User: The target is MiaA, a bacterial tRNA-modifying enzyme, or possibly one domain of it, and the binder is a nanobody. Where do they meet?

Target: MNALVFGIKWERPVLRERITLRLKQRLDQGLIEEVERLHQEGVSWASLHFYGLEYRFIAAHLQGELNKNDMYQKLNSAIHTFAKQQEKWFRRMERKGVDIHWLDGEGDVLDQARSYL

Starting nanobody: DVQLVESGGGSVQAGGSLRLSCAASGRTFSINNMAWFRQAPGKEREFVVAISWNGGSTSYADSVKGRFTISVDNAKDTVYLQMNSLKPEDTAVYYCAALRFYLDGLGGTIYWGLGTQVTVSS

The two are predicted to dock like this:
Amino acid sequence: MNALVFGIKWERPVLRERITLRLKQRLDQGLIEEVERLHQEGVSWASLHFYGLEYRFIAAHLQGELNKNDMYQKLNSAIHTFAKQQEKWFRRMERKGVDIHWLDGEGDVLDQARSYL
Amino acid sequence: DVQLVESGGGSVQAGGSLRLSCAASGRTFSINNMAWFRQAPGKEREFVVAISWNGGSTSYADSVKGRFTISVDNAKDTVYLQMNSLKPEDTAVYYCAALRFYLDGLGGTIYWGLGTQVTVSS
């Protein structure tokens, strides 16, 4: 009896676009100011390194270590690398015989998952 | 869905060493960062050190720089904290923490271990 495991599959170019768009949206919505406020409220630069991938690079920017463009490029690259690591993990599970039900990320993921129940 | 189990705590004399371990299990593929925090009696929990899951980036609190070293063994899903030149002020419960990213890589959930006691006698 196999555990039911779902993976979300995106075409690689579509995934890259969605990651980049979401990052731009968060930056437009005041993500840098949020990190600045957290530090002003007592969160050390060192601890921000733990709390989030975005917090690490934005903290480096606020400390003058990265300009805004370099911060954006490094953060965007890091998120893409994380997404690739997720895909590798699912492929390793498949090689070990775990049955993965791949869901199309372009469609309604919940409806697709329900069709397997 | 991520579980963290700390080990390696105990009592040592000042100047001594201890090595803490934190074994992660469950859906570890999404872990982005690992950290150690500590809490002494009557004090707030404080940050000690963090490391990226791939081992490429570390960040230390000033109070432990040069004495503590964090490392990760991804084959065992385990993070280590080597604590050297221990001082009585290092006495605390040490907690392992993991940040698990959401599927889009932005934002996440923090998972905490139950903690392990470190006691340093003068």
């Amino acid at each position: 009896m196999n555990a039911l495991v779902f993976g979300i599959k995106w075409e690689r170019p579509v995934l890259r676009e969605r990651i980049t768009l979401r990052l731009k949206q968060r930056l437009d919505q005041g993500l840098i100011e949020e990190v600045e406020r957290l530090h002003q409220e007592g969160v050390s630069w060192a601890s921000l390194h733990f709390y989030g991938l975005e917090y690490r690079f934005i903290a480096a920017h606020l400390q003058g270590e990265l300009n805004k463009n370099d911060m954006y490029q490094k953060l965007n690259s890091a998120i893409h690398t994380f997404a690739k690591q997720q895909e590798k993990w699912f492929r390793r599970m498949e090689r070990k015989g775990v049955d993965i039900h791949w869901l199309d990320g372009e469609g309604d993921v919940l409806d697709q998952a329900r069709s397997y129940l | 869905d991520v579980q963290l189990v700390e080990s390696g705590g105990g009592s040592v004399q000042a100047g001594g060493s201890l090595r803490l371990s934190c074994a992660a299990s469950g859906r570890t593929f999404s872990i982005n960062n690992m950290a150690w925090f500590r809490q002494a009696p009557g004090k707030e929990r404080e940050f000690v050190v963090a490391i990226s899951w791939n081992g490429g980036s570390t960040s230390y609190a000033d109070s432990v720089k040069g004495r503590f070293t964090i490392s990760v063994d991804n084959a065992k899903d385990t993070v280590y904290l080597q604590m050297n030149s221990l001082k009585p002020e290092d006495t605390a419960v040490y907690y392992c923490a993991a940040l698990r990213f959401y599927l889009d890589g932005l934002g996440g959930t923090i998972y905490w271990g139950l903690g392990t006691q470190v006691t340093v006698s003068s």

Expert: At a mostly helical surface. The nanobody's three CDR loops and adjoining framework reach target A46 to R56, with further contacts around R22 and F82. Numbering runs sequentially along each chain, with no antibody scheme. All structures and binding effects here are model predictions, not measurements.

User: What does N33->R do in the nanobody's CDR1?

Expert: N33 rests against target F50 and hydrogen-bonds to the backbone of H49 and F50. The variant is predicted to bind much worse, and the starting design remains the current lead. No reliable pose emerges; arginine is probably too long for this close approach.

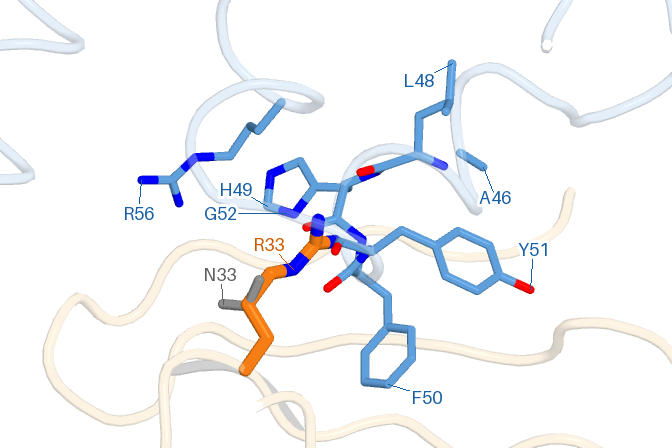
N33->R overlaid on the earlier pose near target H49 and F50, with the old side chain gray, the new one orange and target residues blue. Throughout, dashed lines are the polar contacts of just the one model drawn; the discussion ignores those that don't recur across predictions.

User: And L99->K, in CDR3?

Expert: L99 lies against target F50 and Y51. This edit is expected to help, and the variant becomes the current lead. Lysine keeps both contacts and hydrogen-bonds to Y51's backbone, likely because its hydrocarbon stem can replace leucine while its tip reaches a carbonyl.

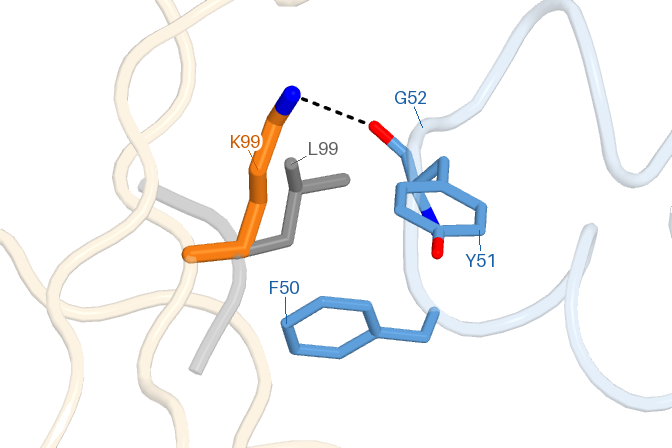
L99->K beside target F50, Y51 and G52.

User: What about K99->P with F101->H?

Expert: K99 makes those contacts, and F101 touches target G52, L53 and F82. Together the edits are expected to hurt badly, so neither stays. The pose is uncertain, but proline cannot donate lysine's hydrogen bond and histidine is less hydrophobic than phenylalanine; either could matter.

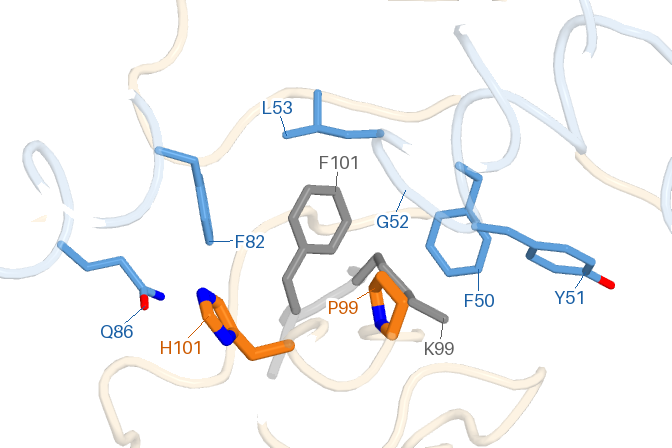
K99->P and F101->H near target F50, Y51, L53 and F82.

User: How does N54->Y fare in CDR2?

Expert: N54 has no consistent target partner. Predicted binding is about the same, and the current lead stands. The tyrosine meets target Q85, a contact that apparently adds little.

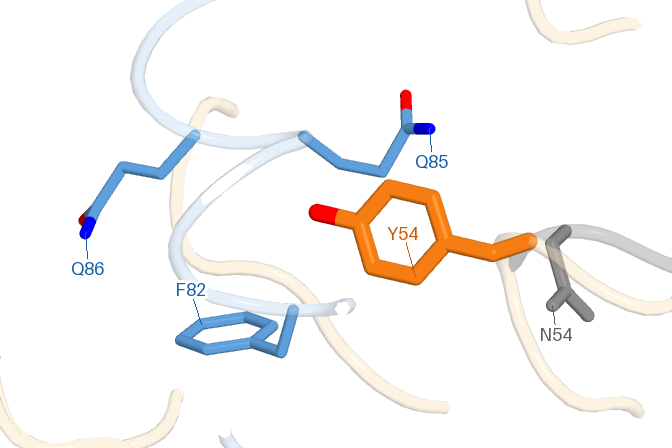
N54->Y near target Q85, with the old binder overlaid on the new pose.

User: Suppose N32->S comes with K99->R?

Expert: N32 touches target F82, while K99 lies on F50 and Y51. The pair is expected to make little difference and is not kept. Serine loses F82, but arginine reproduces lysine's contacts, backbone hydrogen bond included, suggesting that either long, basic side chain fits.

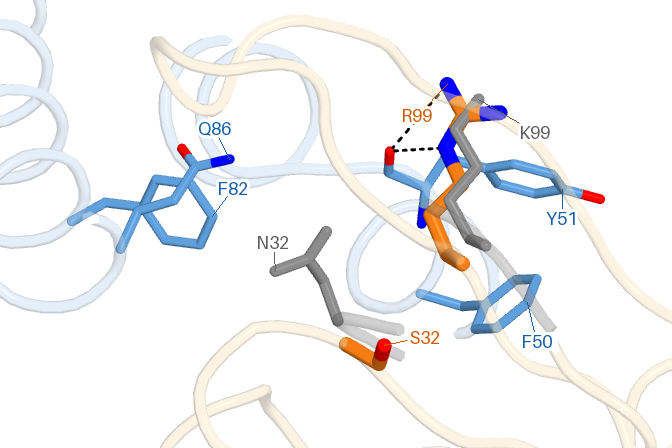
N32->S and K99->R near target F50, Y51 and F82.

User: What happens with N54->Y, A98->L and Y102->E together?

Expert: N54 lacks a regular partner; in CDR3, A98 only grazes target F50 and Y102 grazes F82. This variant is predicted to bind much better and becomes the current lead, with all three edits.

Y54 now nestles among target L53, F57, A78 and T81, and binder I31 gains F82, Q85 and Q86. L98 and E102 remain marginal contacts. Covering that largely hydrophobic patch plausibly helps, but tyrosine alone changed little, so the credit belongs to the combination.

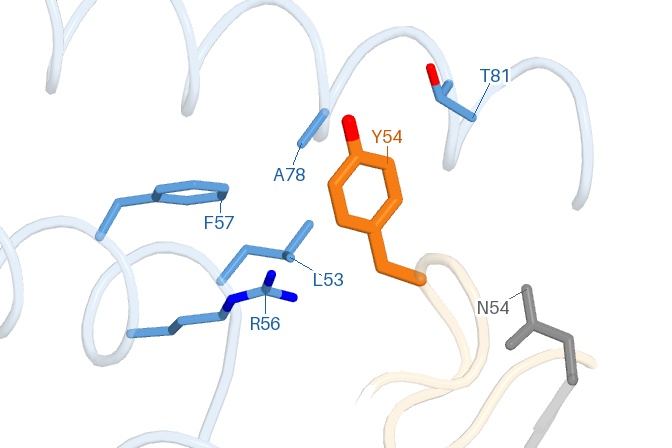
N54->Y among target L53, F57, A78 and T81, with the old binder overlaid on the new pose.

User: How about L103->R in CDR3?

Expert: L103 contacts target I8. Binding is predicted to stay roughly level, so the current lead keeps leucine. Arginine leaves I8 and just brushes W10 and F82, which suggests that the I8 contact is dispensable.

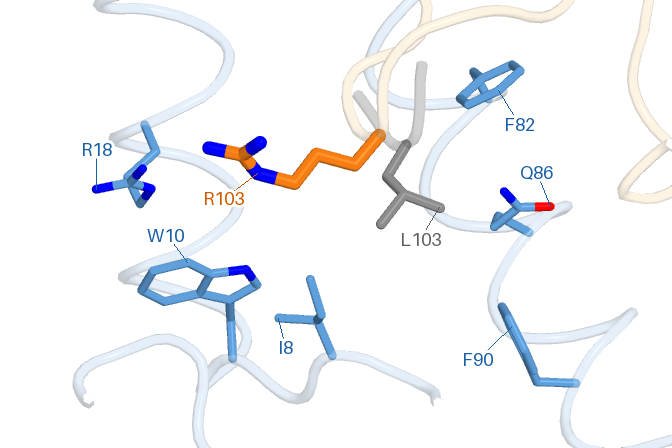
L103->R near target I8, W10 and F82.

User: What does N33->S do?

Expert: N33 still hydrogen-bonds to the backbone of target H49 and F50. The edit is expected to hurt greatly and is dropped. Serine touches F50 but makes neither bond, probably being too short, and binder Y54 loses target F57 and A78.

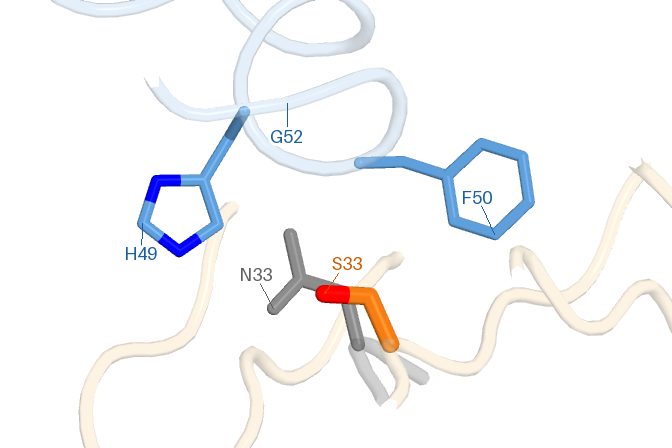
N33->S beside target H49, F50 and G52.

User: And T58->H in CDR2?

Expert: T58 makes only glancing contact with target H49. The variant is predicted to bind worse and is set aside. Histidine finds no stable partner, while binder W53 loses target L53 and F82, and Y54 loses F57. The loop may shift, though the local contacts don't explain why.

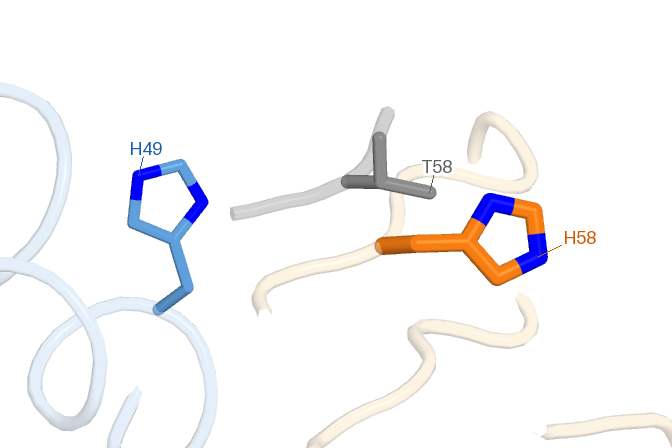
T58->H near target H49.

User: What if I31->F accompanies N33->S?

Expert: I31, in CDR1, lies against target F82, Q85 and Q86, and N33 makes its backbone bonds. Much worse binding is predicted, leaving the current lead unchanged. F31 adds target W89, but S33 again lacks the bonds. Serine alone was already costly, so phenylalanine's own effect is unclear.

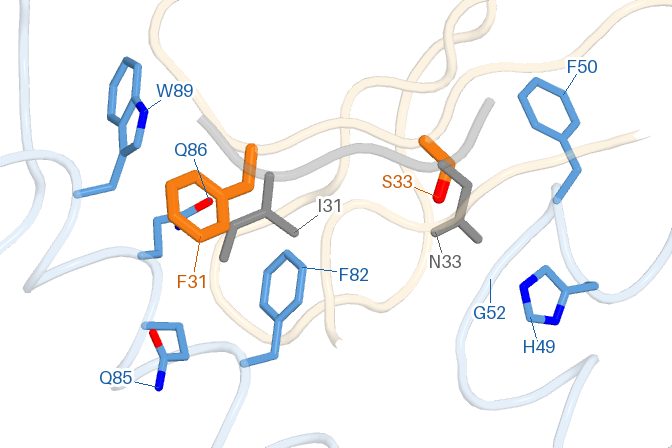
I31->F and N33->S near target H49, F50, F82 and W89.

User: What about I110->F in CDR3?

Expert: I110 sits against target F50. This edit is expected to hurt considerably and is not kept. Phenylalanine touches both F50 and Y51, while binder Y54 loses target F57. The contacts don't account for so large a drop; perhaps the bulkier ring disturbs the fit.

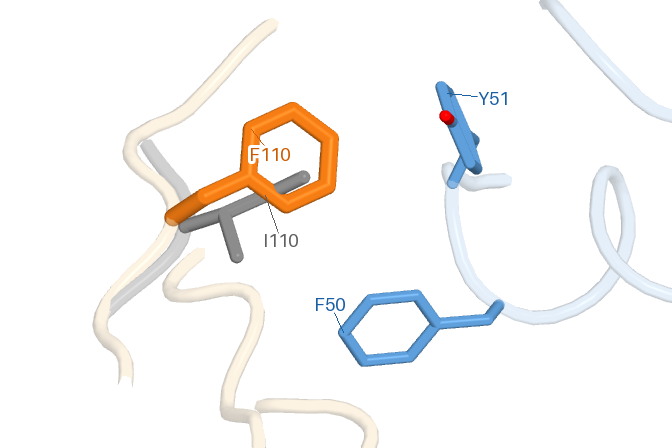
I110->F beside target F50 and Y51, with the old binder overlaid on the new pose.

User: How do S52->D, K99->P and I110->L do together?

Expert: S52, in CDR2, skims target H49 and R56; K99 and I110 touch F50, and K99 bonds to Y51's backbone. The variant is predicted to bind much worse, so all three are discarded. D52 forms a salt bridge with target R56, and L110 touches F50 and Y51. However, P99 lacks lysine's hydrogen bond and binder N33 loses both of its own. Those losses may outweigh the gains, though no edit is isolated.

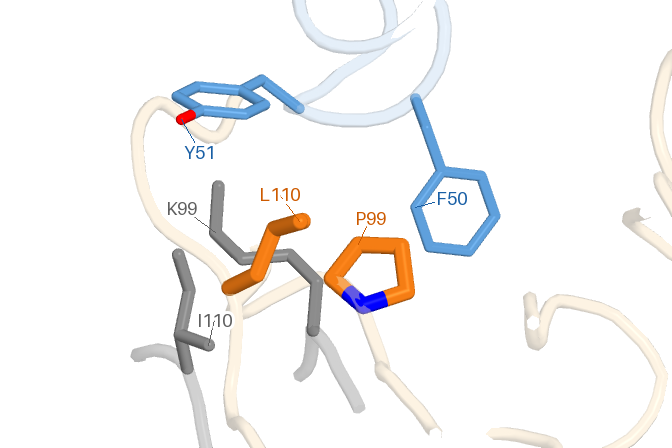
K99->P and I110->L beside target F50 and Y51.

User: And N33->G with Y54->G?

Expert: N33 bonds to the target backbone, and Y54 covers target L53, F57, A78 and T81. The pair is expected to hurt severely, and the current lead stays. There is no dependable pose, but glycine removes both side chains and probably loosens both loops.

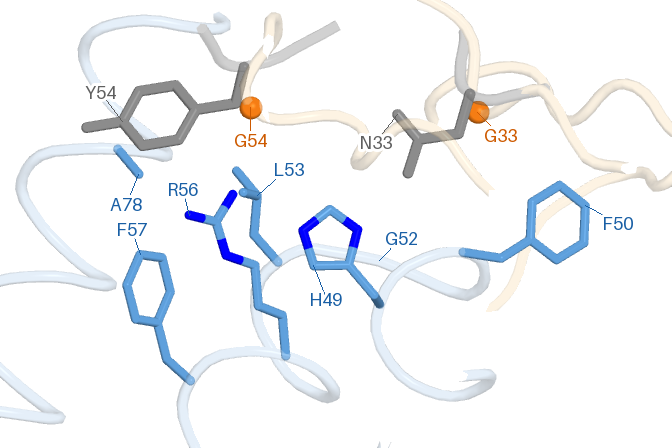
N33->G and Y54->G overlaid on the earlier pose near target H49, F50, L53 and F57.

User: What comes of A35->M with S57->R?

Expert: A35, in CDR1, touches target F50; S57, in CDR2, hydrogen-bonds to H49 and R56. Predicted binding is much worse, and neither edit is carried forward. The complex cannot be placed with confidence. Methionine might crowd F50, or arginine might repel target R56.

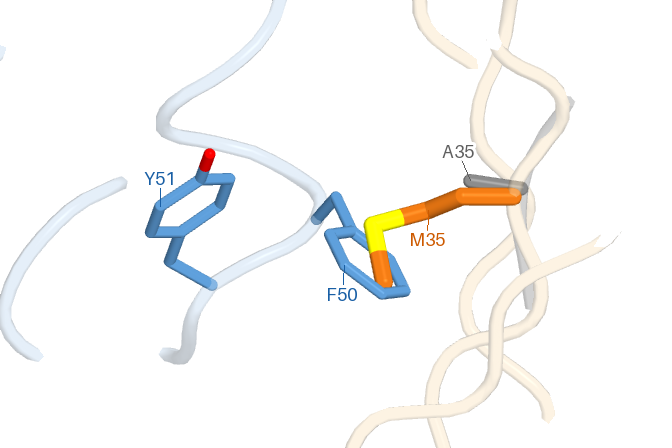
A35->M overlaid on the earlier pose beside target F50 and Y51.

User: What about L103->R with G105->T in CDR3?

Expert: L103 touches target I8, and G105 lightly brushes E54 and F82. This variant is predicted to bind better and takes over as the current lead. T105 contacts target L53, I79 and F82, hydrogen-bonds to E54 and makes a backbone-to-backbone bond with L53. R103 only grazes F82 and Q86, and binder N33 keeps just its F50 bond. Since arginine alone was neutral, threonine is the likelier contributor, its methyl and hydroxyl suiting this mixed surface.

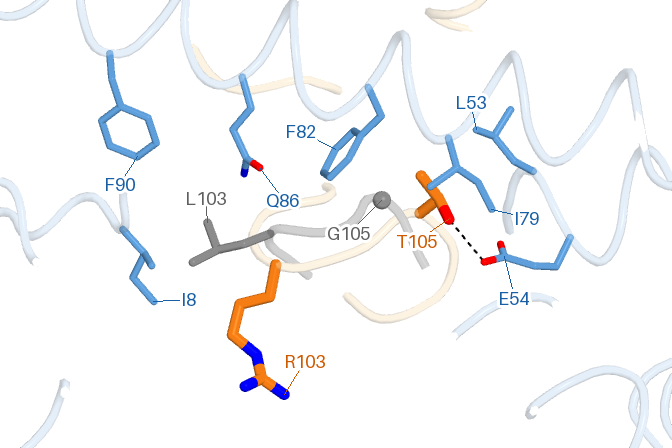
L103->R and G105->T near target L53, E54, I79 and F82.

User: And N33->D?

Expert: N33 touches target F50 and hydrogen-bonds to its backbone. The edit is expected to hurt substantially and is dropped. Aspartate keeps the contact but loses the bond. Given their similar size, the likely cause is that asparagine's amide can donate to a backbone carbonyl, whereas aspartate's carboxylate cannot.

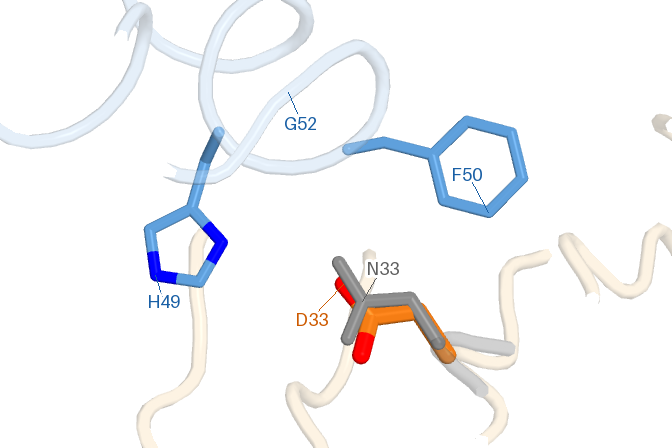
N33->D beside target H49, F50 and G52.

User: Which design comes out best overall?

Expert: The one carrying L99->K, N54->Y, A98->L, Y102->E, L103->R and G105->T. It is predicted to bind much better than the start, with a confidently modelled interface.

Final nanobody: DVQLVESGGGSVQAGGSLRLSCAASGRTFSINNMAWFRQAPGKEREFVVAISWYGGSTSYADSVKGRFTISVDNAKDTVYLQMNSLKPEDTAVYYCALKRFERDTLGGTIYWGLGTQVTVSS

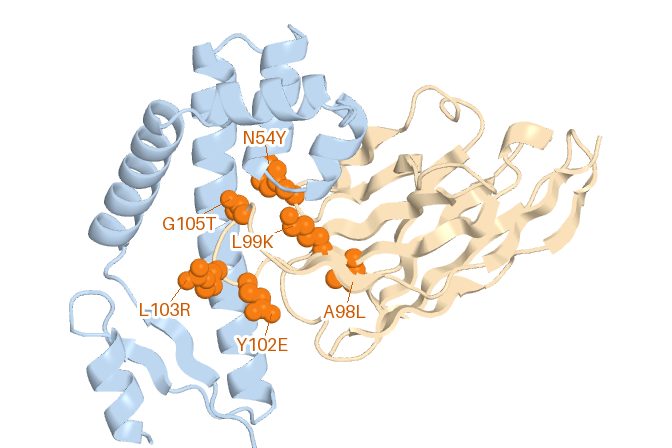
The whole final complex, with the target pale blue, the binder pale orange and side chains that differ from the start as orange spheres.

User: So what does this target want from a binder?

Expert: The predictions favor a close fit around target F50, supplied by binder N33, A35, F37, A50, K99 and I110, plus hydrogen bonds to the nearby backbone. Position 33 prefers asparagine to every replacement tried. Position 99 favors a long donor, lysine or apparently arginine, reaching target Y51's backbone.

Around that core, they favor tyrosine at 54, alongside L98 and E102, covering target L53, F57 and A78, and threonine at 105, alongside R103, between target E54 and F82. Binder I31, W53 and F101 add hydrophobic contact with F82, serines 52 and 57 bond to R56, and D104 pairs with R22.

The predictions argue against replacing N33, putting phenylalanine at 110 or putting histidine at 58. Proline at 99 and larger residues at 35 and 57 are also suspect, though seen only in combinations. Extra contacts do not guarantee better predicted binding, especially when the backbone hydrogen bonds are lost.